Biochemist: The target is a peptidase S24/S26A/S26B/S26C domain-containing protein, possibly just one domain of it: MARGDRVLGWFPVRRVRVRGPSMAPTLADGDVVVVRRSRMPAAGDVVLVRWTSRPGQLSVKRAVRPVDGGWFVLGDNEFGSTDSRELGPAEVLGVVPWRLWPRPRRLPARTPR

The starting binder is an antibody Fv, numbered sequentially along each chain: VH: QVQLVQSGAEVKKPGSSVKVSCKASGGTSNNLDISWVRQAPGQGLEWMGWILSELGKTNYAQKFQGRVIITADESSNTAYMELNSLKSEDTAVYYCAKFEFVVKKKKGKTIYKRSVIWGQGTMVTVSS VL: DIVLTQTPLSLPVSLGDQASISCRSSQSLVHSNGNTRLHWYLQKPGQSPKLLIYKVSNRASGVPDRFSGSGSGTDFTLKISRVEAEDLGVYFCSQGLGIFFPTFGAGTKLELK

Here is the predicted structure of the unmutated complex.
Amino acid sequence: MARGDRVLGWFPVRRVRVRGPSMAPTLADGDVVVVRRSRMPAAGDVVLVRWTSRPGQLSVKRAVRPVDGGWFVLGDNEFGSTDSRELGPAEVLGVVPWRLWPRPRRLPARTPR
Amino acid sequence: QVQLVQSGAEVKKPGSSVKVSCKASGGTSNNLDISWVRQAPGQGLEWMGWILSELGKTNYAQKFQGRVIITADESSNTAYMELNSLKSEDTAVYYCAKFEFVVKKKKGKTIYKRSVIWGQGTMVTVSS
Amino acid sequence: DIVLTQTPLSLPVSLGDQASISCRSSQSLVHSNGNTRLHWYLQKPGQSPKLLIYKVSNRASGVPDRFSGSGSGTDFTLKISRVEAEDLGVYFCSQGLGIFFPTFGAGTKLELK
């Protein structure tokens, strides 16, 4: 199984296409985002994750809090997301600070408490 | 073992407000990701709203939007539900609840089972 | 708006009986990710509710194997193979992501004849 660093490679920044509705309205299906490689997100960051329970599956979610085995993460589409509420902890591979396409926009971070 | 301990029973007049507390203790995390559910006497369960304390995010059921305020105080590890403009129909037991995972290890794999922890309930009586 | 209809509302039994409780949803509970977000709770007299079954058929931690859940789409059943005194109380079906956005059925009271 590839590690998270192999998914992003040795480059510190990569582009990733969003699939599915789970981050609506923040991100839509087909949006292209920038992922900065990092394993140390802050609460409220938009993150790229790999699921411990489904190791071949990557997702873009919002980091909520650290937990045993990774991070508890949620989609911004609260009812329409498959996230830690169903899949358990996720391994954070990187932080997603920007959407590049269809228009560049800095992604809002929620204030950590 | 996480425990949720709620404040004691209250008797209120119509038109007043009530604020029920829910203190989390004995847990491994300091999160206050708390949902509130009420149960009128002889009735079923009715969801009111939730808070994700780390994000400062709340979500309220449409029926209670504008009357309910759910907050958390991280320093005391306590969540609160305040219900305003009380009516006799608000007479109910009010519960807080928290979602948890139970971690199991099997053949070197980690398995996560669902668990839900409930407070003991707080009876709120609204009578004239 | 999803409505959950439970039948029967009252189920008198003798200890050792098999019990069966039905929950019908006004619309399909199958999410686009394939999960069916239907759960069962037991509320014993004088106690808070407790999760019994999540996602149709998965027993929660500590729930004995005499409890089983089944069903699909809009029709769901909770069965108790041999009723014990500790099983008496009110059973609720629920839809949602556990305690996130739940809708509850009206309940089925399991009581002694």
């Amino acid at each position: 199984m590839a590690r998270g660093d192999r998914v992003l490679g040795w480059f510190p920044v990569r582009r990733v296409r969003v699939r599915g509705p789970s981050m609506a309205p923040t991100l839509a299906d087909g949006d292209v985002v920038v992922v900065r490689r990092s394993r140390m997100p802050a609460a409220g960051d938009v993150v790229l994750v790999r699921w411990t329970s489904r190791p071949g599956q990557l997702s873009v979610k919002r980091a909520v809090r650290p937990v045993d085995g990774g991070w508890f993460v949620l989609g911004d589409n609260e009812f329409g997301s498959t996230d830690s509420r169903e899949l358990g902890p996720a391994e954070v591979l990187g932080v997603v600070p920007w959407r590049l396409w269809p228009r560049p926009r800095r992604l809002p971070a929620r204030t950590p408490r | 073992q996480v425990q949720l301990v709620q404040s004691g029973a209250e008797v209120k007049k119509p038109g007043s407000s009530v604020k029920v507390s829910c203190k989390a203790s004995g847990g491994t995390s300091n999160n206050l990701d708390i949902s509130w559910v009420r149960q009128a006497p002889g009735q079923g369960l009715e969801w009111m709203g939730w808070i994700l304390s780390e994000l400062g995010k709340t979500n309220y059921a449409q029926k209670f939007q504008g009357r309910v305020i759910i907050t958390a105080d991280e320093s005391s590890n306590t969540a609160y539900m305040e219900l305003n403009s009380l009516k006799s129909e608000d007479t109910a037991v009010y519960y807080c609840a928290k979602f948890e995972f139970v971690v199991k290890k099997k053949k070197g794999k980690t398995i996560y089972k669902r668990s839900v922890i409930w407070g003991q309930g707080t009876m709120v009586t609204v009578s004239s | 708006d999803i409505v959950l209809t439970q039948t029967p509302l009252s189920l008198p039994v003798s200890l050792g009986d098999q019990a069966s409780i039905s929950c019908r949803s006004s619309q399909s509970l199958v999410h686009s990710n394939g999960n069916t977000r239907l759960h069962w709770y037991l509320q014993k007299p004088g106690q808070s509710p407790k999760l019994l079954i999540y996602k149709v058929s998965n027993r929660a931690s500590g729930v004995p194997d005499r409890f089983s859940g089944s069903g699909s789409g809009t029709d769901f059943t909770l069965k108790i193979s041999r009723v014990e005194a500790e099983d008496l109380g009110v059973y609720f079906c629920s839809q949602g992501l556990g305690i996130f956005f739940p809708t509850f059925g009206a309940g089925t009271k399991l009581e002694l004849k």

Where do they meet?

Structural biologist: All structures and binding outcomes here are computed, and none comes from an assay. The site centers on a target strand carrying Val64 and Arg65 and a target loop that includes Glu78 through Pro89. The heavy chain meets the strand, nearby Phe72 and both ends of that loop segment, while the light chain lies along its middle.

Biochemist: What does light-chain Leu97→Pro do?

Structural biologist: This CDR-L3 leucine rests against target Arg85 and Glu86. The variant is predicted to bind far worse than the starting design, which remains our reference. No reliable binding pose emerges. Proline shortens the side chain's reach and restricts the backbone, which may be costly in this setting.

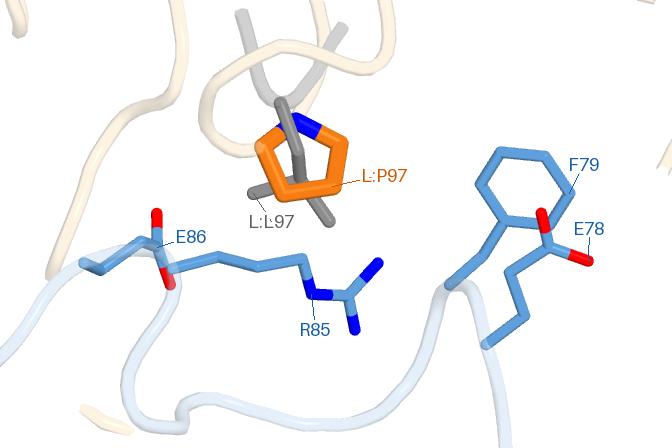
Light-chain Leu97→Pro, with the old side chain gray, the new one orange, and target Glu78, Phe79, Arg85 and Glu86 blue. The close-ups each come from a single predicted structure, whose polar contacts are dashed; the description keeps to bonds found in a majority of the models.

Biochemist: And heavy-chain Asp33→Glu?

Structural biologist: The aspartate, in CDR-H1, forms a salt bridge with target Arg65. Predicted affinity increases, and this variant becomes the reference. Glutamate keeps the bridge, and heavy-chain Glu54 now pairs with Arg65 too. Heavy-chain Leu52 and Glu54 replace Leu55 against target Val64, while heavy-chain Trp50 leaves target Glu78. The extra methylene may let the neighboring loop settle more favorably.

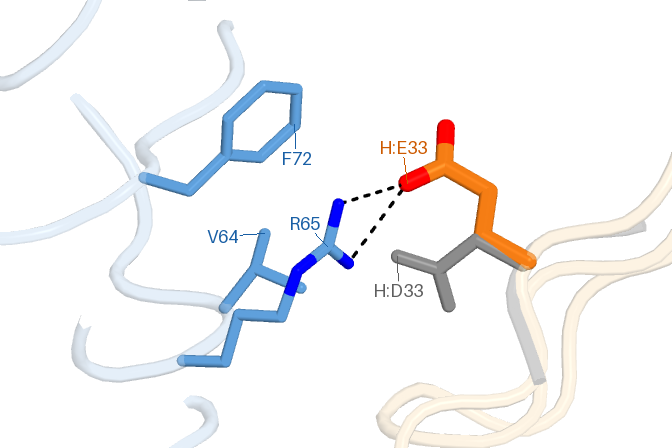
Heavy-chain Asp33→Glu beside target Val64, Arg65 and Phe72.

Biochemist: What about light-chain Arg37→Lys?

Structural biologist: This CDR-L1 arginine hydrogen-bonds to the backbone of target Phe79 and Ser81 and forms a salt bridge with Glu86. The mutation is predicted to weaken binding greatly, leaving the complex uncertain. Lysine retains the charge, so the loop probably needs arginine's broad, hydrogen-bonding guanidinium group.

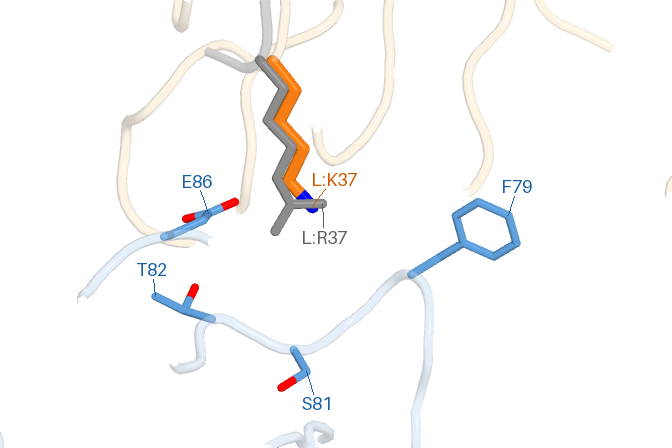
Light-chain Arg37→Lys with target Phe79, Ser81 and Glu86.

Biochemist: How does heavy-chain Lys57→Arg fare?

Structural biologist: The lysine, in CDR-H2, pairs with target Glu78 but sits near the likewise positive target Arg110. Predicted affinity is about unchanged, so the reference keeps lysine. Arginine preserves the salt bridge, suggesting that either long cation serves. Elsewhere, light-chain Phe100 trades target Arg85 for Phe79, which light-chain Phe101 releases.

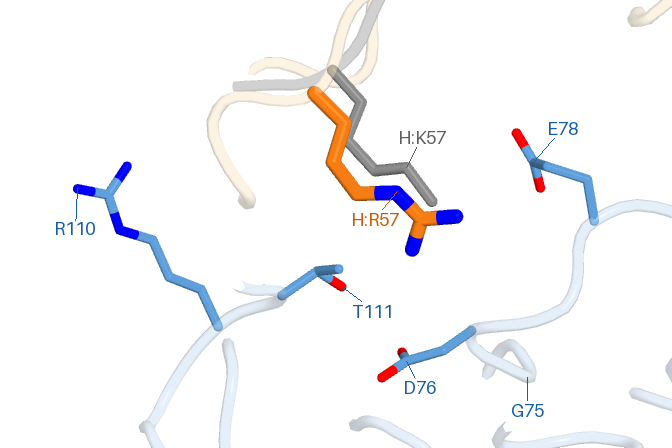
Heavy-chain Lys57→Arg near target Asp76, Glu78 and Arg110.

Biochemist: And light-chain Arg37→Tyr?

Structural biologist: This replaces the arginine holding target Glu86 and the loop backbone. The variant is far inferior by the score and cannot be placed reliably. Tyrosine's neutral hydroxyl presumably cannot reproduce that charged network.

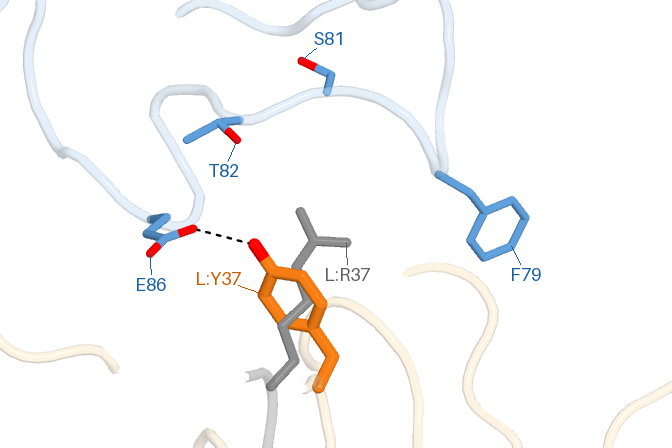
Light-chain Arg37→Tyr beside target Phe79, Ser81 and Glu86.

Biochemist: Suppose heavy-chain Asn31→Tyr and Leu55→Tyr accompany light-chain Phe100→Thr?

Structural biologist: In the reference, Asn31 in CDR-H1 hydrogen-bonds to target Arg65, Leu55 in CDR-H2 touches target Arg62, and Phe100 in CDR-L3 lies against target Arg85. The combination is expected to hurt badly. Its contacts are uncertain; crowding by the tyrosines or loss of the phenyl ring could contribute.

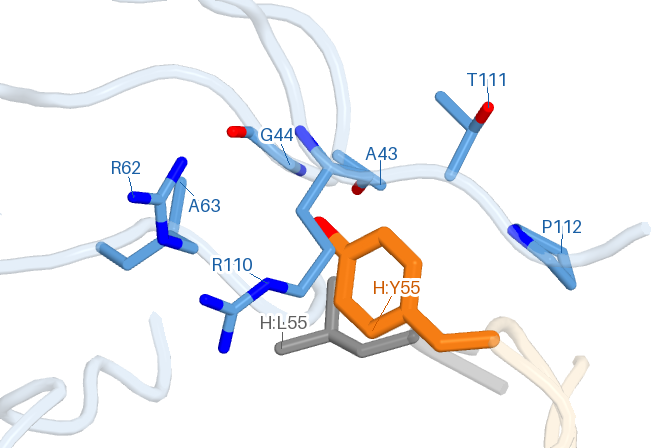
Heavy-chain Leu55→Tyr, overlaid on the reference pose, near target Arg62 and Arg110.

Biochemist: What of heavy-chain Asn31→Ala and Asn59→Tyr with light-chain Arg37→Phe?

Structural biologist: Asn31 hydrogen-bonds to target Arg65, and Asn59, in CDR-H2, to target Glu78; Arg37 holds target Phe79, Ser81 and Glu86. Predicted affinity decreases sharply, with no dependable pose. Losing the arginine might suffice, given its single mutations, but every change here disturbs a polar contact.

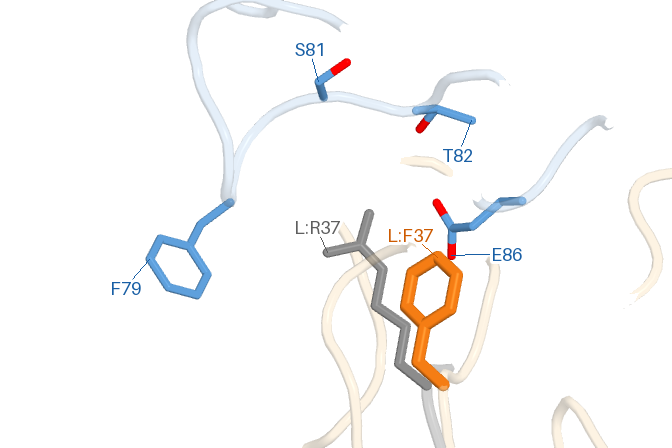
Light-chain Arg37→Phe, overlaid on the reference pose, with target Phe79, Ser81 and Glu86.

Biochemist: How about heavy-chain Phe99→Gly and Tyr112→Ile with light-chain Lys55→Pro?

Structural biologist: In CDR-H3, Phe99 grazes target Arg85 and Tyr112 rests on target Pro89. Lys55, in CDR-L2, just reaches target Glu86. This variant is predicted to bind worse. The glycine and proline make no lasting contact, and isoleucine only brushes target Ser53, Leu87 and Pro89. The binder shifts, gaining some contacts but losing the salt bridges from heavy-chain Glu33 and Lys57. Altered loop shapes may be responsible, though no mutation can be singled out.

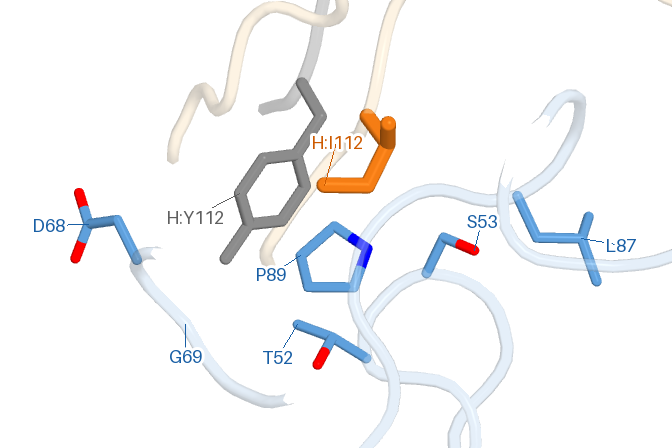
Heavy-chain Tyr112→Ile among target Ser53, Leu87 and Pro89.

Biochemist: What happens with light-chain Asn33→Leu?

Structural biologist: This CDR-L1 asparagine sits against target Thr82 and hydrogen-bonds to it. The mutation is predicted to weaken binding. Leucine merely skims target Arg54 and Thr82, and heavy-chain Lys98 comes near the like charge of target Arg65. A compact polar side chain probably suits this spot better.

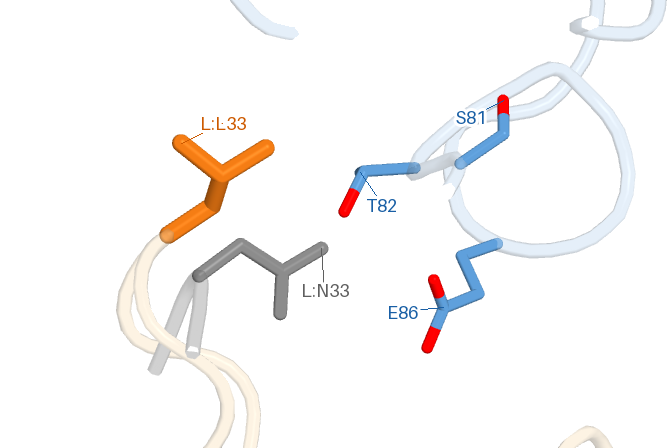
Light-chain Asn33→Leu beside target Ser81, Thr82 and Glu86.

Biochemist: And heavy-chain Phe101→Lys and Arg114→Glu with light-chain Arg37→Leu?

Structural biologist: In CDR-H3, Phe101 covers target Phe72 and Gly88, and Arg114 hydrogen-bonds to the backbone of target Arg85. Arg37 grips the same target loop. The variant is much inferior by the score, and its placement is unresolved. Putting charge on a nonpolar patch while removing both arginines plausibly compounds the damage.

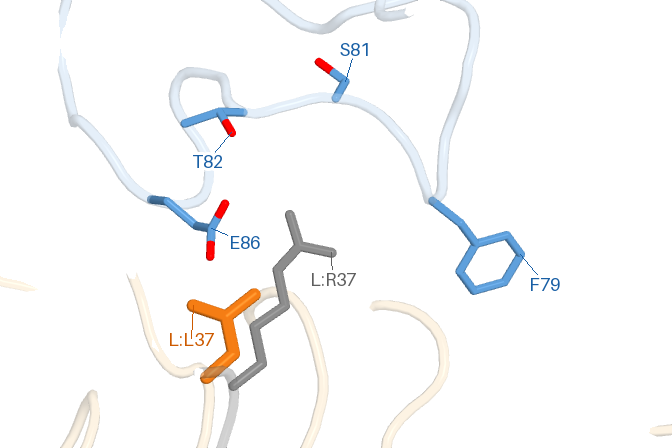
Light-chain Arg37→Leu, overlaid on the reference pose, near target Phe79, Ser81 and Glu86.

Biochemist: What about heavy-chain Leu55→Glu and Phe99→Val with light-chain Asn35→Ser?

Structural biologist: Leu55 leans on target Arg62, Phe99 lightly touches target Arg85, and Asn35, in CDR-L1, hydrogen-bonds to target Glu86. Together the mutations are expected to hurt severely. No trustworthy pose shows why, although reduced packing and serine's shorter reach are candidates.

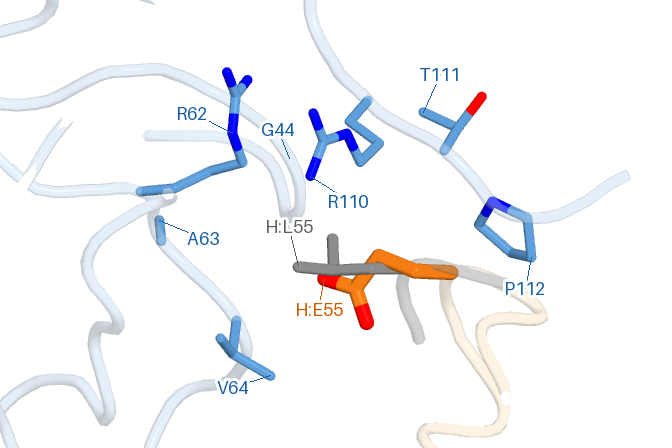
Heavy-chain Leu55→Glu, overlaid on the reference pose, with target Arg62, Val64 and Arg110.

Biochemist: How does heavy-chain Phe101→Leu compare?

Structural biologist: The ring contacts target Phe72 and Gly88. The variant is predicted to bind about equally well, so phenylalanine stays. Leucine lies against target Gly88 and Pro89, suggesting that nonpolar bulk matters more here than aromaticity.

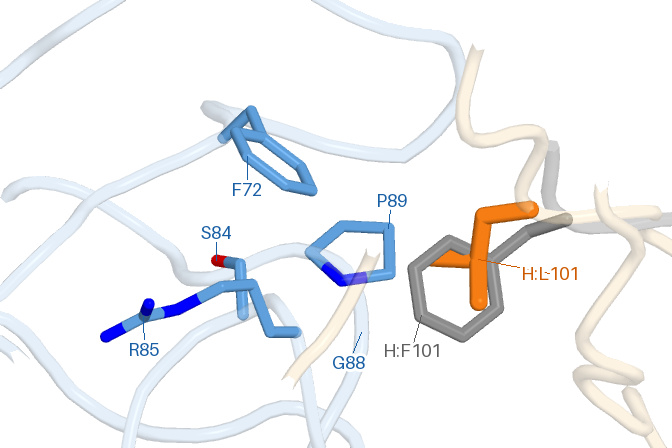
Heavy-chain Phe101→Leu beside target Phe72, Gly88 and Pro89.

Biochemist: And heavy-chain Lys57→His?

Structural biologist: The lysine bridges to target Glu78, close to target Arg110. Predicted affinity decreases steeply, and no convincing arrangement appears. Histidine is shorter and mostly neutral, so it probably cannot sustain the salt bridge that lysine and arginine both make.

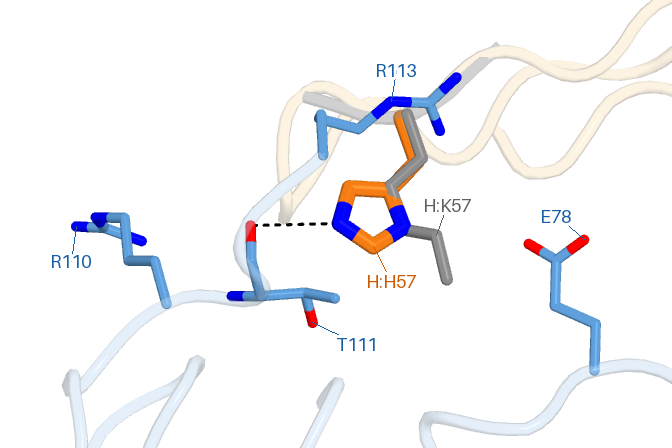
Heavy-chain Lys57→His near target Glu78 and Arg110.

Biochemist: Suppose heavy-chain Leu55→Glu and Arg114→Asp join light-chain Leu97→Glu?

Structural biologist: Leu55 meets target Arg62, Arg114 bonds to the backbone of target Arg85, and Leu97 touches target Arg85 and Glu86. The variant is predicted to bind far worse, without a settled pose. Despite the site's arginines, added carboxylates may be repelled by target Glu78 and Glu86, and aspartate cannot donate arginine's hydrogen bond.

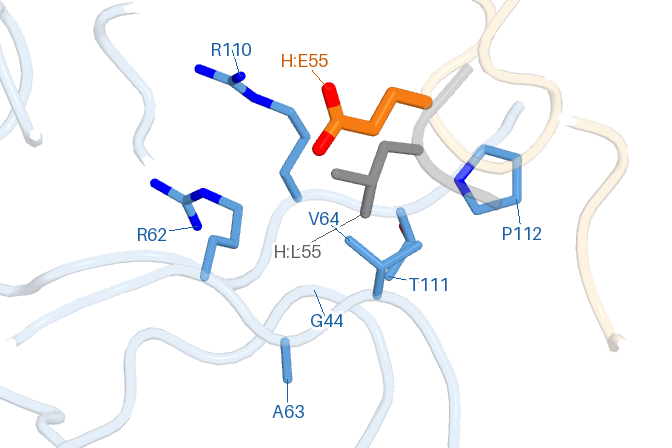
Heavy-chain Leu55→Glu, overlaid on the reference pose, beside target Arg62, Ala63 and Arg110.

Biochemist: What of heavy-chain Tyr112→Trp with light-chain Asn33→Ser and Leu97→Pro?

Structural biologist: Tyr112 rests on target Pro89, Asn33 hydrogen-bonds to target Thr82, and Leu97 contacts target Arg85 and Glu86. This combination is predicted to strengthen binding greatly and becomes the reference. Tryptophan spreads across target Glu86, Leu87, Gly88 and Pro89. Serine still touches target Thr82 and gains a backbone hydrogen bond with target Arg54, while proline sits against target Arg85.

The pose shifts: heavy-chain Lys57 bonds to the backbone of target Asp76, and heavy-chain Asn59 nestles against target Glu78 and Phe79, but heavy-chain Glu33 loses its salt bridge. The broader indole and smaller light-chain residues may permit a closer fit, though their contributions cannot be separated. The same proline is strongly disfavored alone in the starting design, so its effect apparently depends on context.

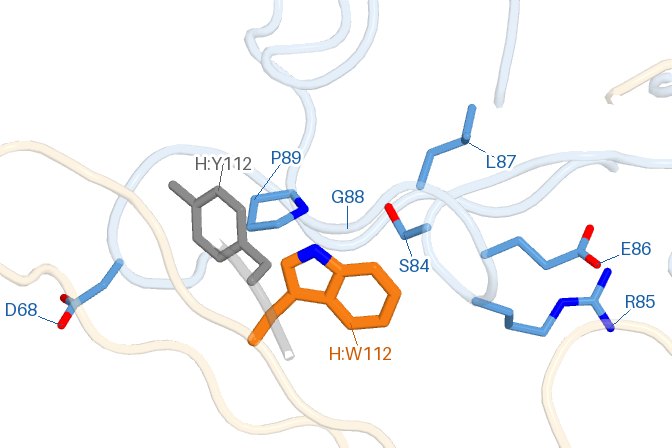
Heavy-chain Tyr112→Trp with target Glu86, Leu87, Gly88 and Pro89.

Biochemist: Which design is best overall?

Structural biologist: The one carrying heavy-chain Asp33→Glu and Tyr112→Trp with light-chain Asn33→Ser and Leu97→Pro: VH: QVQLVQSGAEVKKPGSSVKVSCKASGGTSNNLEISWVRQAPGQGLEWMGWILSELGKTNYAQKFQGRVIITADESSNTAYMELNSLKSEDTAVYYCAKFEFVVKKKKGKTIWKRSVIWGQGTMVTVSS VL: DIVLTQTPLSLPVSLGDQASISCRSSQSLVHSSGNTRLHWYLQKPGQSPKLLIYKVSNRASGVPDRFSGSGSGTDFTLKISRVEAEDLGVYFCSQGPGIFFPTFGAGTKLELK

It is predicted to bind far better than the start, with moderate confidence in the modelled interface.

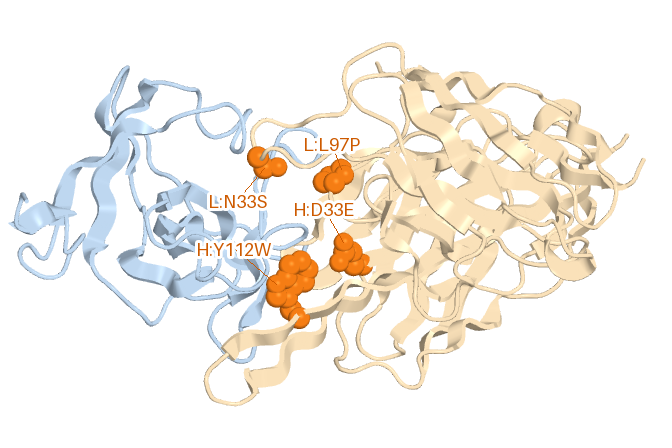
The whole final complex, with the target pale blue, the binder pale orange and side chains differing from the start as orange spheres.

Biochemist: So what does this target want from a binder?

Structural biologist: The predictions favor arginine at light-chain 37, holding target Glu86 and the loop backbone, and lysine or arginine at heavy-chain 57, facing target Glu78. They favor acidic residues near target Arg65, with heavy-chain Glu54 supplying the final salt bridge. Around target Gly88 and Pro89, they favor nonpolar surface: phenylalanine or leucine at heavy-chain 101, and tryptophan at heavy-chain 112, the latter supported only together with light-chain Ser33 and Pro97.

They disfavor replacing light-chain Arg37, even with lysine, as well as histidine at heavy-chain 57, leucine at light-chain 33 and light-chain Pro97 on its own. Combinations that strip hydrogen bonds from the target loop or add several carboxylates at once are also expected to hurt.